The binder, a nanobody, covered a patch of strands and neighbouring loops on a TY-Chap central domain-containing protein from Cyanophyceae. This surface mixed acidic side chains with aromatic and aliphatic ones.

Target sequence: MNFQTEAQKACYQKVADWLPELCDRISYPVAHNPIFSLQVGSATVLVEIRPLYETESIIYIWAYVATEVEVSDDLMLYLLNQNDVFRFGGFSMPEDGDVRFHVTLLGASCQQNEFQLALTEVLESADRYDDLIVKRWGGRRAADSLFDI

Starting nanobody: QVQLQESGGGLVQAGGSLRLSCAASGRTFNTRYMGWFRKAPGKEREFVAAIFLRIDVVYYADSVKGRFAFSRDNAKNTVYLQMNSLKPEDTAVYYCVAIVLTRLPSGKIERTPYWGQGTQVTVSS

Backbone model:
């Protein structure tokens, strides 16, 4: 595992200690990045631990909502409008046709209950919007197989 | 637009190991997924493992979880499949695939698979 700072490493261990109580399965990506891939029911959520300066870290929690969607002005306006109503987090489009939901937390101050609430928000928002977006703009829900050919 | 060259197949006894390689060339920067499928005689082609390149997350078929390990070397545009604890049921032609997403003028996303020629893996009992 490659850490850039001691703060990042400490945060990674703290999150690692919480995860067995919060999800069904934990795995790691192929690269030695400080990233957890979580299985909660049928959903996959990513938790990245990023450095912030020398003494802090970021917990970045996110899931795909839909992929391969038809991108249009209408979709982008919809996503921006929905972002106005979330308590924390929001939608983003990291690549063409991808819609994800994400929450960002400060690592050092984050408590387990805050982490759990953020994780729940990511899961519930991704699930709430996946059918809505796919029905209107096409593509695939994140819960579907990404590799069916 | 994407060319794939597999290598590393062969004959191995049950319980043994092989490492498959797949080198990608051509217009590789738009590749969304890379992975492996296999085709055994008399069976349909089945998913083995794949990586979502942007996020470096690997997905495995249940039949290979814990035995196969996927990795990549970005500098060489190459992905690998380390196959351990091989069983006779793993005997197949293994195909590398690269999946490219293209946005059409309509805004629709088109999914295009590019396949390698395959490499034979034979596991004797």
């Amino acid at each position: 595992m490659n850490f850039q700072t001691e703060a990042q490493k400490a945060c990674y261990q703290k999150v690692a200690d919480w995860l067995p109580e919060l999800c069904d399965r934990i795995s790691y990506p192929v690269a030695h990045n400080p990233i957890f891939s979580l299985q909660v029911g049928s959903a996959t959520v990513l938790v990245e631990i990023r450095p912030l300066y020398e003494t802090e870290s970021i917990i970045y929690i996110w899931a795909y909502v839909a992929t391969e969607v038809e991108v249009s002005d209408d979709l982008m306006l919809y996503l921006l409008n929905q972002n106005d109503v979330f308590r924390f987090g929001g939608f983003s489009m990291p690549e063409d046709g991808d819609v994800r939901f994400h929450v960002t937390l400060l690592g050092a101050s984050c408590q387990q209950n805050e982490f759990q609430l953020a994780l729940t928000e990511v899961l519930e928002s991704a699930d709430r919007y996946d059918d809505l977006i796919v029905k209107r703009w096409g593509g695939r829900r994140a819960a579907d197989s990404l590799f069916d050919i | 637009q994407v060319q794939l060259q597999e290598s590393g197949g062969g004959l191995v006894q049950a319980g043994g190991s092989l490492r498959l390689s797949c080198a990608a060339s051509g217009r590789t920067f738009n590749t969304r997924y890379m992975g492996w499928f296999r085709k055994a005689p008399g069976k349909e082609r089945e998913f083995v493992a794949a990586i979502f390149l942007r996020i470096d997350v690997v997905y495995y078929a249940d039949s290979v979880k814990g035995r196969f390990a996927f990795s990549r070397d970005n500098a060489k545009n190459t992905v690998y499949l380390q196959m351990n604890s091989l069983k006779p049921e793993d005997t197949a032609v293994y195909y590398c695939v690269a999946i490219v997403l293209t946005r059409l003028p309509s805004g629709k996303i088109e999914r295009t698979p590019y396949w390698g020629q395959g490499t034979q893996v034979t596991v004797s009992s």

Residues were numbered sequentially along each chain, without an antibody numbering scheme. All structures and binding effects were computed estimates that would need confirming by experiment. Each mutant was built on and compared with the baseline, the best design so far.

## Mutant 1

Engineered into the starting design, Asp56Ala/Arg103Glu was predicted to loosen binding. No reliable pose emerged. In CDR3, Arg103 had formed a salt bridge with target Asp96, which glutamate would plausibly repel, although the loss of CDR2's lightly engaged Asp56 may also have mattered.

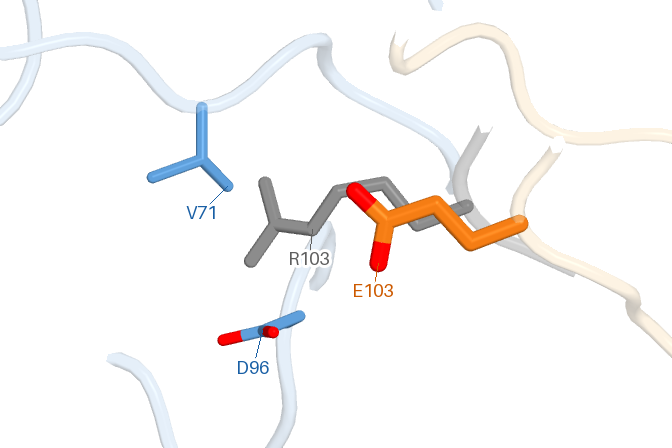
Arg103Glu near target Val71 and Asp96, with the old side chain gray, the new one orange and target residues blue. These views use one predicted model apiece and draw its polar contacts as dashes; the discussion ignores those that don't recur across predictions.

## Mutant 2

Ile99Val was computed to be neutral for binding, so the baseline stood. The shorter CDR3 side chain only grazed target Ile149, where isoleucine had packed. New contacts from binder Tyr33 and Phe52 to target Phe147 may have compensated.

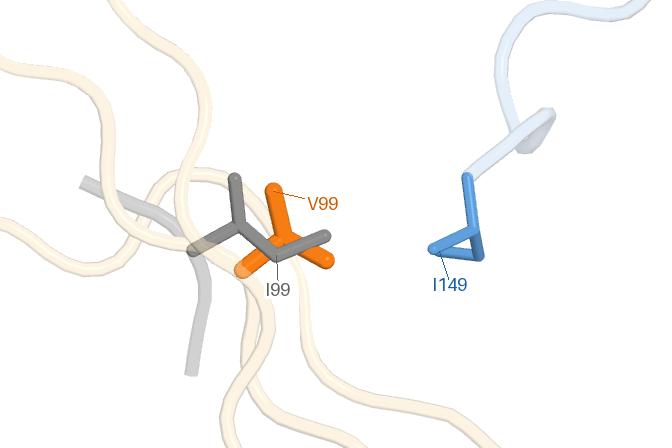
Ile99Val beside target Ile149.

## Mutant 3

For Pro113Gln, the predicted verdict was strongly beneficial, and it became the baseline. This CDR3 residue packed against target Ile149 both before and after, so its own contacts did not explain the gain. Elsewhere, binder Phe52 reached target Leu146, and binder Gly107 formed a backbone hydrogen bond with target Val71. Removing proline's constraint perhaps let the loop settle differently.

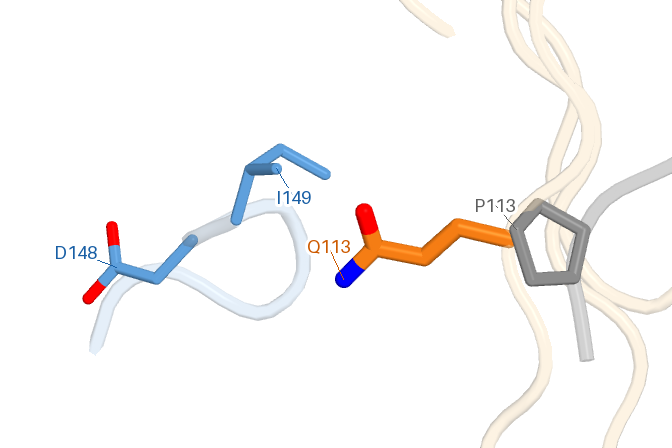
Pro113Gln beside target Asp148 and Ile149.

## Mutant 4

Carrying Tyr33Gly/Val58Ile, the binder was expected to attach less firmly. In CDR2, Ile58 gained packing and a backbone hydrogen bond with target Val30. However, glycine removed the CDR1 ring that had rested on target Leu146 and Phe147, probably the greater cost.

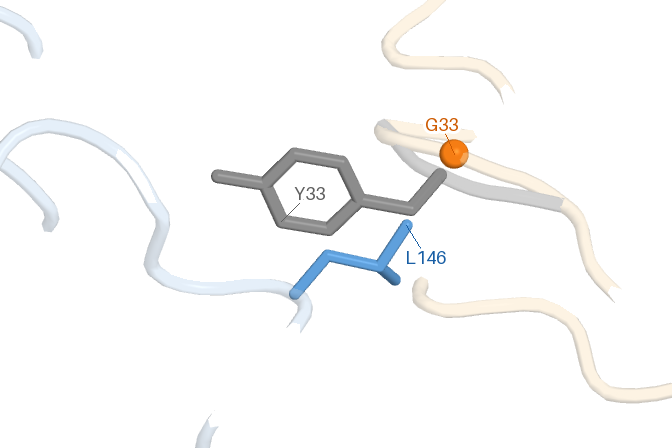
Tyr33Gly near target Leu146, with the old binder laid onto the new pose.

## Mutant 5

Introduced into the baseline, Phe52Leu/Arg111Glu loosened predicted binding severely. The complex could not be placed with confidence. In CDR2, Phe52 had packed on target Tyr64 and Leu146, while CDR3's Arg111 had paired with target Glu68 and hydrogen-bonded to the Leu146 backbone. Reversing the charge beside Glu68 seemed the likelier cause, though neither edit was tested alone.

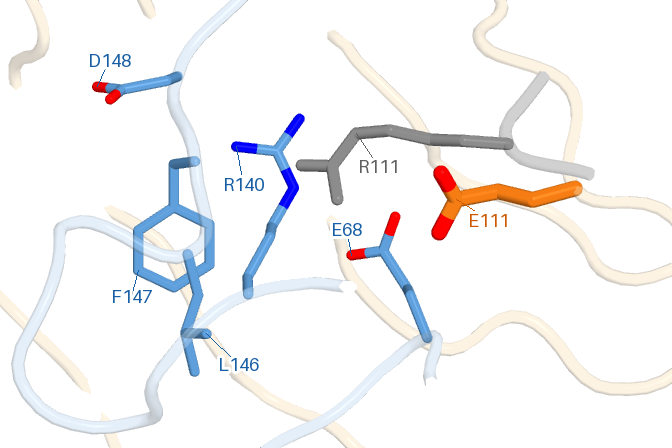
Arg111Glu laid onto the earlier pose, near target Glu68, Arg140 and Leu146.

## Mutant 6

Arg54Asn/Gln113Tyr was unfavorable for modelled binding. In CDR2, Asn54 kept a hydrogen bond to target Tyr64 but replaced the salt bridge to Glu95 with a neutral hydrogen bond. Tyr113 gained a bond to the target's Asp148 backbone, yet binder Tyr33 and Ala50 left Phe147. Either the lost charge or the lost packing could have been responsible.

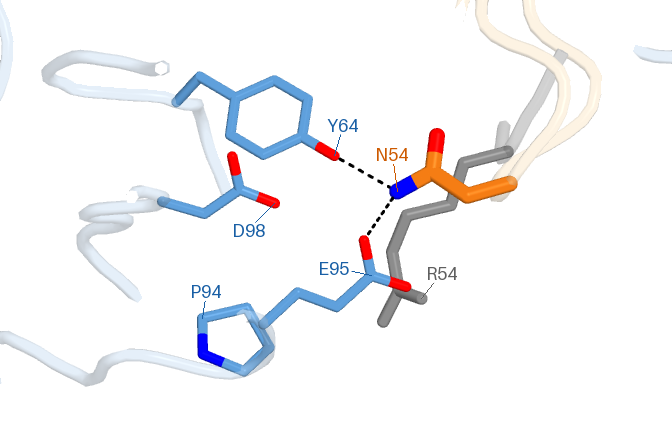
Arg54Asn among target Tyr64, Glu95 and Asp98.

## Mutant 7

The computed verdict on Tyr59Leu was detrimental. The CDR2 tyrosine had packed against target Phe147, whereas leucine merely brushed Leu146. The smaller side chain apparently lacked the ring's reach and flat surface.

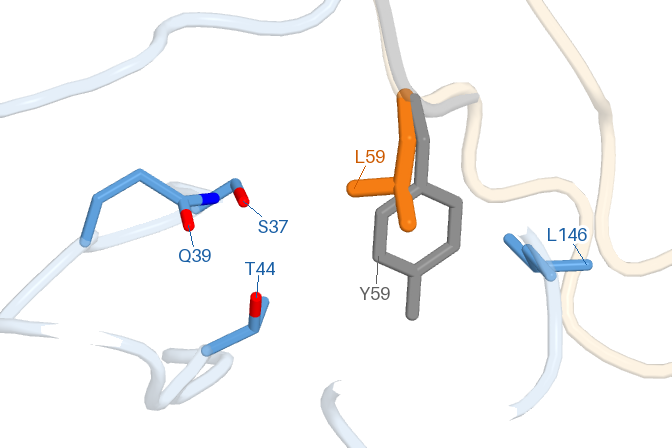
Tyr59Leu near target Thr44 and Leu146, with the old binder laid onto the new pose.

## Mutant 8

With Ile51Thr/Gly107Thr, the binder was predicted to hold less firmly. Position 51 in CDR2 made no lasting target contact in either form. Thr107 lost glycine's backbone hydrogen bond to target Val71, the pose shifted, and binder Tyr33 and Tyr59 left target Phe147. Either branched threonine may have strained CDR3, or the loss of isoleucine may have unsettled CDR2.

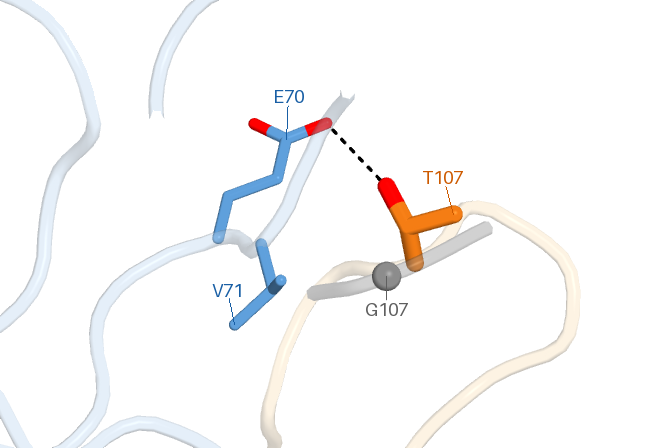
Gly107Thr beside target Glu70 and Val71.

## Mutant 9

Built into the baseline, Arg54Tyr was expected to weaken binding. Tyrosine packed against target Tyr64 and kept the hydrogen bond to it, but both Arg54 and binder Arg32 lost their salt bridges to target Glu95. Binder Tyr33 also left Leu146 and Phe147. This single edit suggested that a ring was a poor substitute for positive charge at this acidic loop.

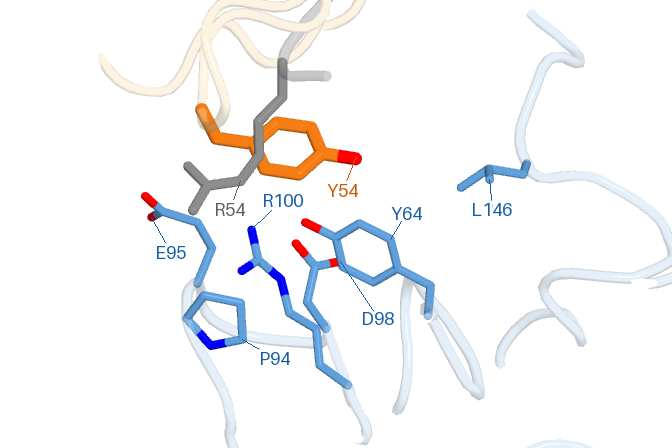
Arg54Tyr among target Tyr64, Glu95, Asp98 and Arg100.

## Mutant 10

Asn30Asp/Phe52Asp was predicted to be favorable and was carried forward. Position 30 in CDR1 had no steady target contact either way, and Asp52 gave up phenylalanine's packing on target Tyr64 and Leu146. Meanwhile, binder Arg32 hydrogen-bonded to Tyr64, and Arg54 formed a salt bridge with target Asp98 and no longer crowded the like-charged Arg100. The benefit thus seemed indirect and could not be assigned to either edit.

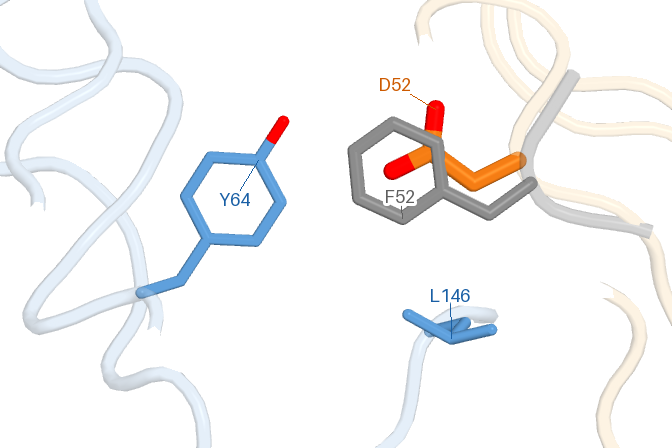
Phe52Asp near target Tyr64 and Leu146.

## Mutant 11

Assessed on this new baseline, Tyr59Leu was computed to be detrimental. Tyrosine now lay against target Thr44 and Leu146, and leucine scarcely reached either. Binder Arg111 also lost a salt bridge to target Asp148. Two backgrounds therefore pointed to the value of the larger ring.

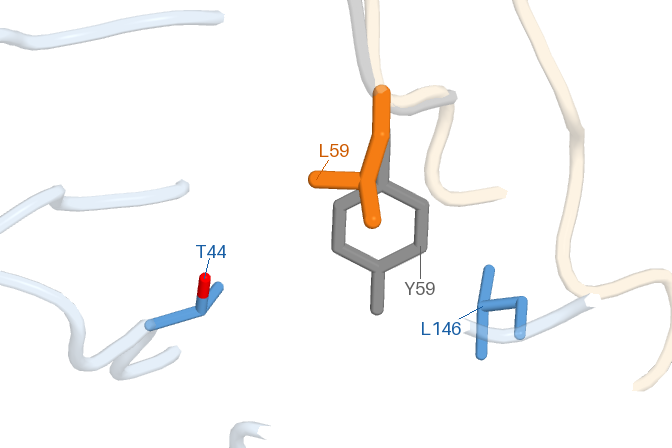
Tyr59Leu beside target Thr44 and Leu146.

## Mutant 12

Bearing Arg32Gln/Ile55Val, the binder was expected to attach far less firmly. In CDR1, glutamine lost arginine's salt bridge to target Asp98 and its hydrogen bond to Tyr64. In CDR2, valine still packed on target Trp62 but no longer on Tyr64. Both edits withdrew from the same region, and their shares of the loss remained unknown.

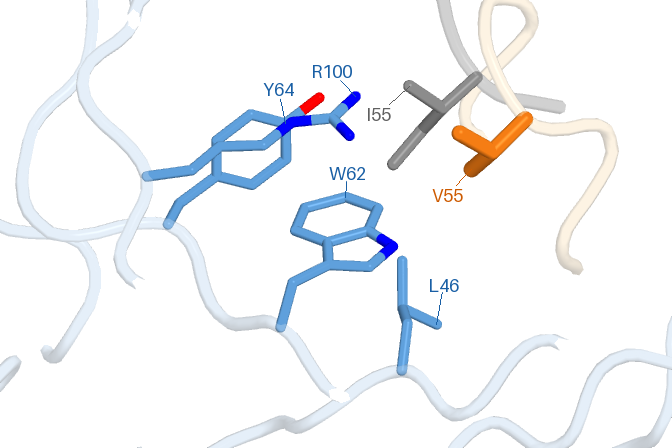
Ile55Val among target Leu46, Trp62 and Tyr64.

## Mutant 13

Engineered into the baseline, Arg103Lys/Lys108Ser tightened predicted binding, and both CDR3 edits were kept. Lys103 stayed against target Asp96, though without arginine's salt bridge. Ser108 hydrogen-bonded to target Glu70, which lysine had hardly touched. A short hydroxyl side chain may have suited that acid, but the two edits were not separated.

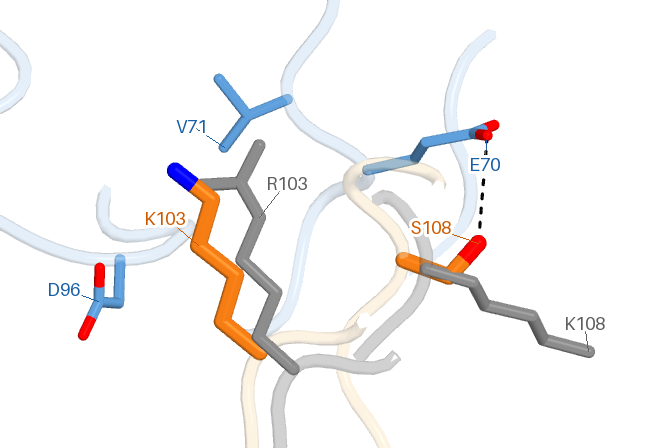
Arg103Lys and Lys108Ser near target Glu70, Val71 and Asp96.

## Mutant 14

Asp52Glu/Gln113Pro was computed to be unfavorable. The longer Glu52 gained packing and a hydrogen bond with target Tyr64. Gln113, however, had by now come to rest on target Phe147 and Asp148, bonding to the latter's backbone. Proline, which cannot donate a hydrogen bond, packed only on Ile149, a plausible source of the loss.

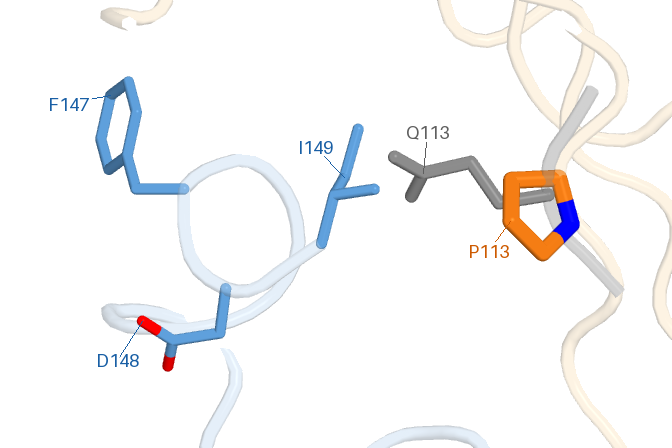
Gln113Pro beside target Phe147, Asp148 and Ile149.

## Mutant 15

For Gly107Asn/Ile109Leu, the predicted verdict was inconsequential, and the baseline was retained. Asn107 lost the backbone bond to target Val71, neighbouring Leu109 only skimmed target Glu68, and Ser108 lost its bond to Glu70. The contacts did not explain this tolerance, which suggested that neither hydrogen bond was essential.

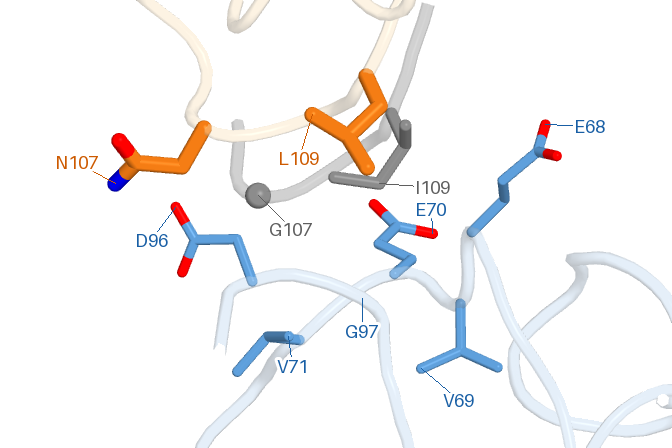
Gly107Asn and Ile109Leu near target Glu68, Glu70, Val71 and Asp96.

## Mutant 16

Carrying Ile109Phe/Gln113Pro, the binder was modelled to attach less firmly. Phe109 spread from target Glu68 onto Asp96 and Gly97, while binder Gly107 and Ser108 lost their hydrogen bonds. Proline again gave up the contacts with target Phe147 and Asp148. Its recurrence made it the likelier cause, although the bulky ring may have contributed.

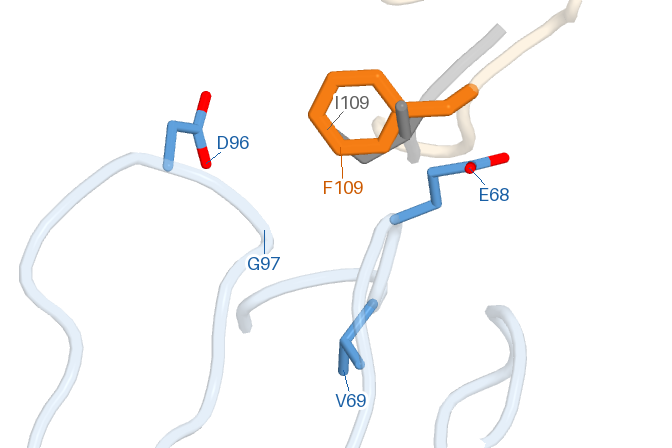
Ile109Phe among target Glu68, Asp96 and Gly97.

## Mutant 17

Placed in the baseline, Tyr33Phe/Arg54His was predicted to loosen binding greatly. Phe33 preserved the packing on target Leu146 and Phe147. Histidine, shorter and mostly uncharged, still touched target Glu95 but lost the salt bridge to Asp98, and binder Gln113 lost its backbone bond to target Asp148. The earlier results at position 54 pointed toward the missing arginine, without excluding a role for tyrosine's hydroxyl.

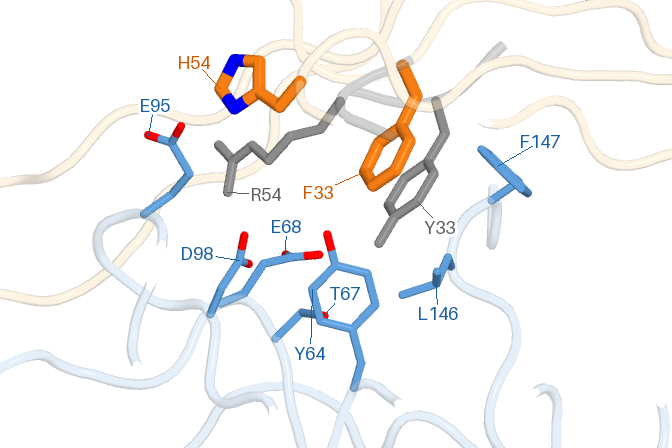
Tyr33Phe and Arg54His near target Glu95, Asp98, Leu146 and Phe147.

## The final design

The best design overall was mutant 13, which carried Asn30Asp/Phe52Asp/Arg103Lys/Lys108Ser/Pro113Gln. Its interface was modelled with confidence, and its predicted binding was far better than that of the starting design.

Final sequence: QVQLQESGGGLVQAGGSLRLSCAASGRTFDTRYMGWFRKAPGKEREFVAAIDLRIDVVYYADSVKGRFAFSRDNAKNTVYLQMNSLKPEDTAVYYCVAIVLTKLPSGSIERTQYWGQGTQVTVSS

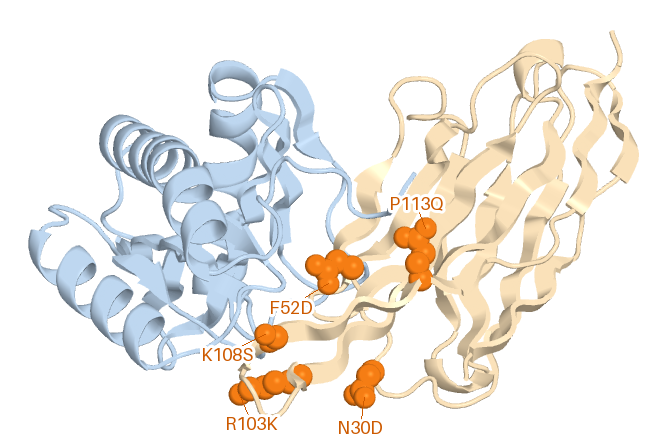
The final complex, with the target pale blue, the binder pale orange and the changed side chains as orange spheres.

The predictions favored a hydrophobic surface around the target's Leu146 and Phe147, supplied by binder Tyr33, Phe37, Ala50, Tyr59, Val97 and Ile99, with Ile55 covering target Trp62 and Tyr64. They also favored long, positive side chains facing the target's acids: Arg32 and Arg54 at Asp98, Arg111 at Glu68, and Lys103 near Asp96. Glutamine at binder position 113 gave the clearest single gain. Position 52 could do without a ring, and the CDR3 stretch from 107 to 109 tolerated some substitutions.

The predictions weighed against leucine at binder position 59, tyrosine at 54 and proline at 113. On the less certain evidence of paired edits, they also disfavored other replacements of Arg54, acids at 103 or 111, removal of the ring at 33, and the trimming of Arg32 and Ile55.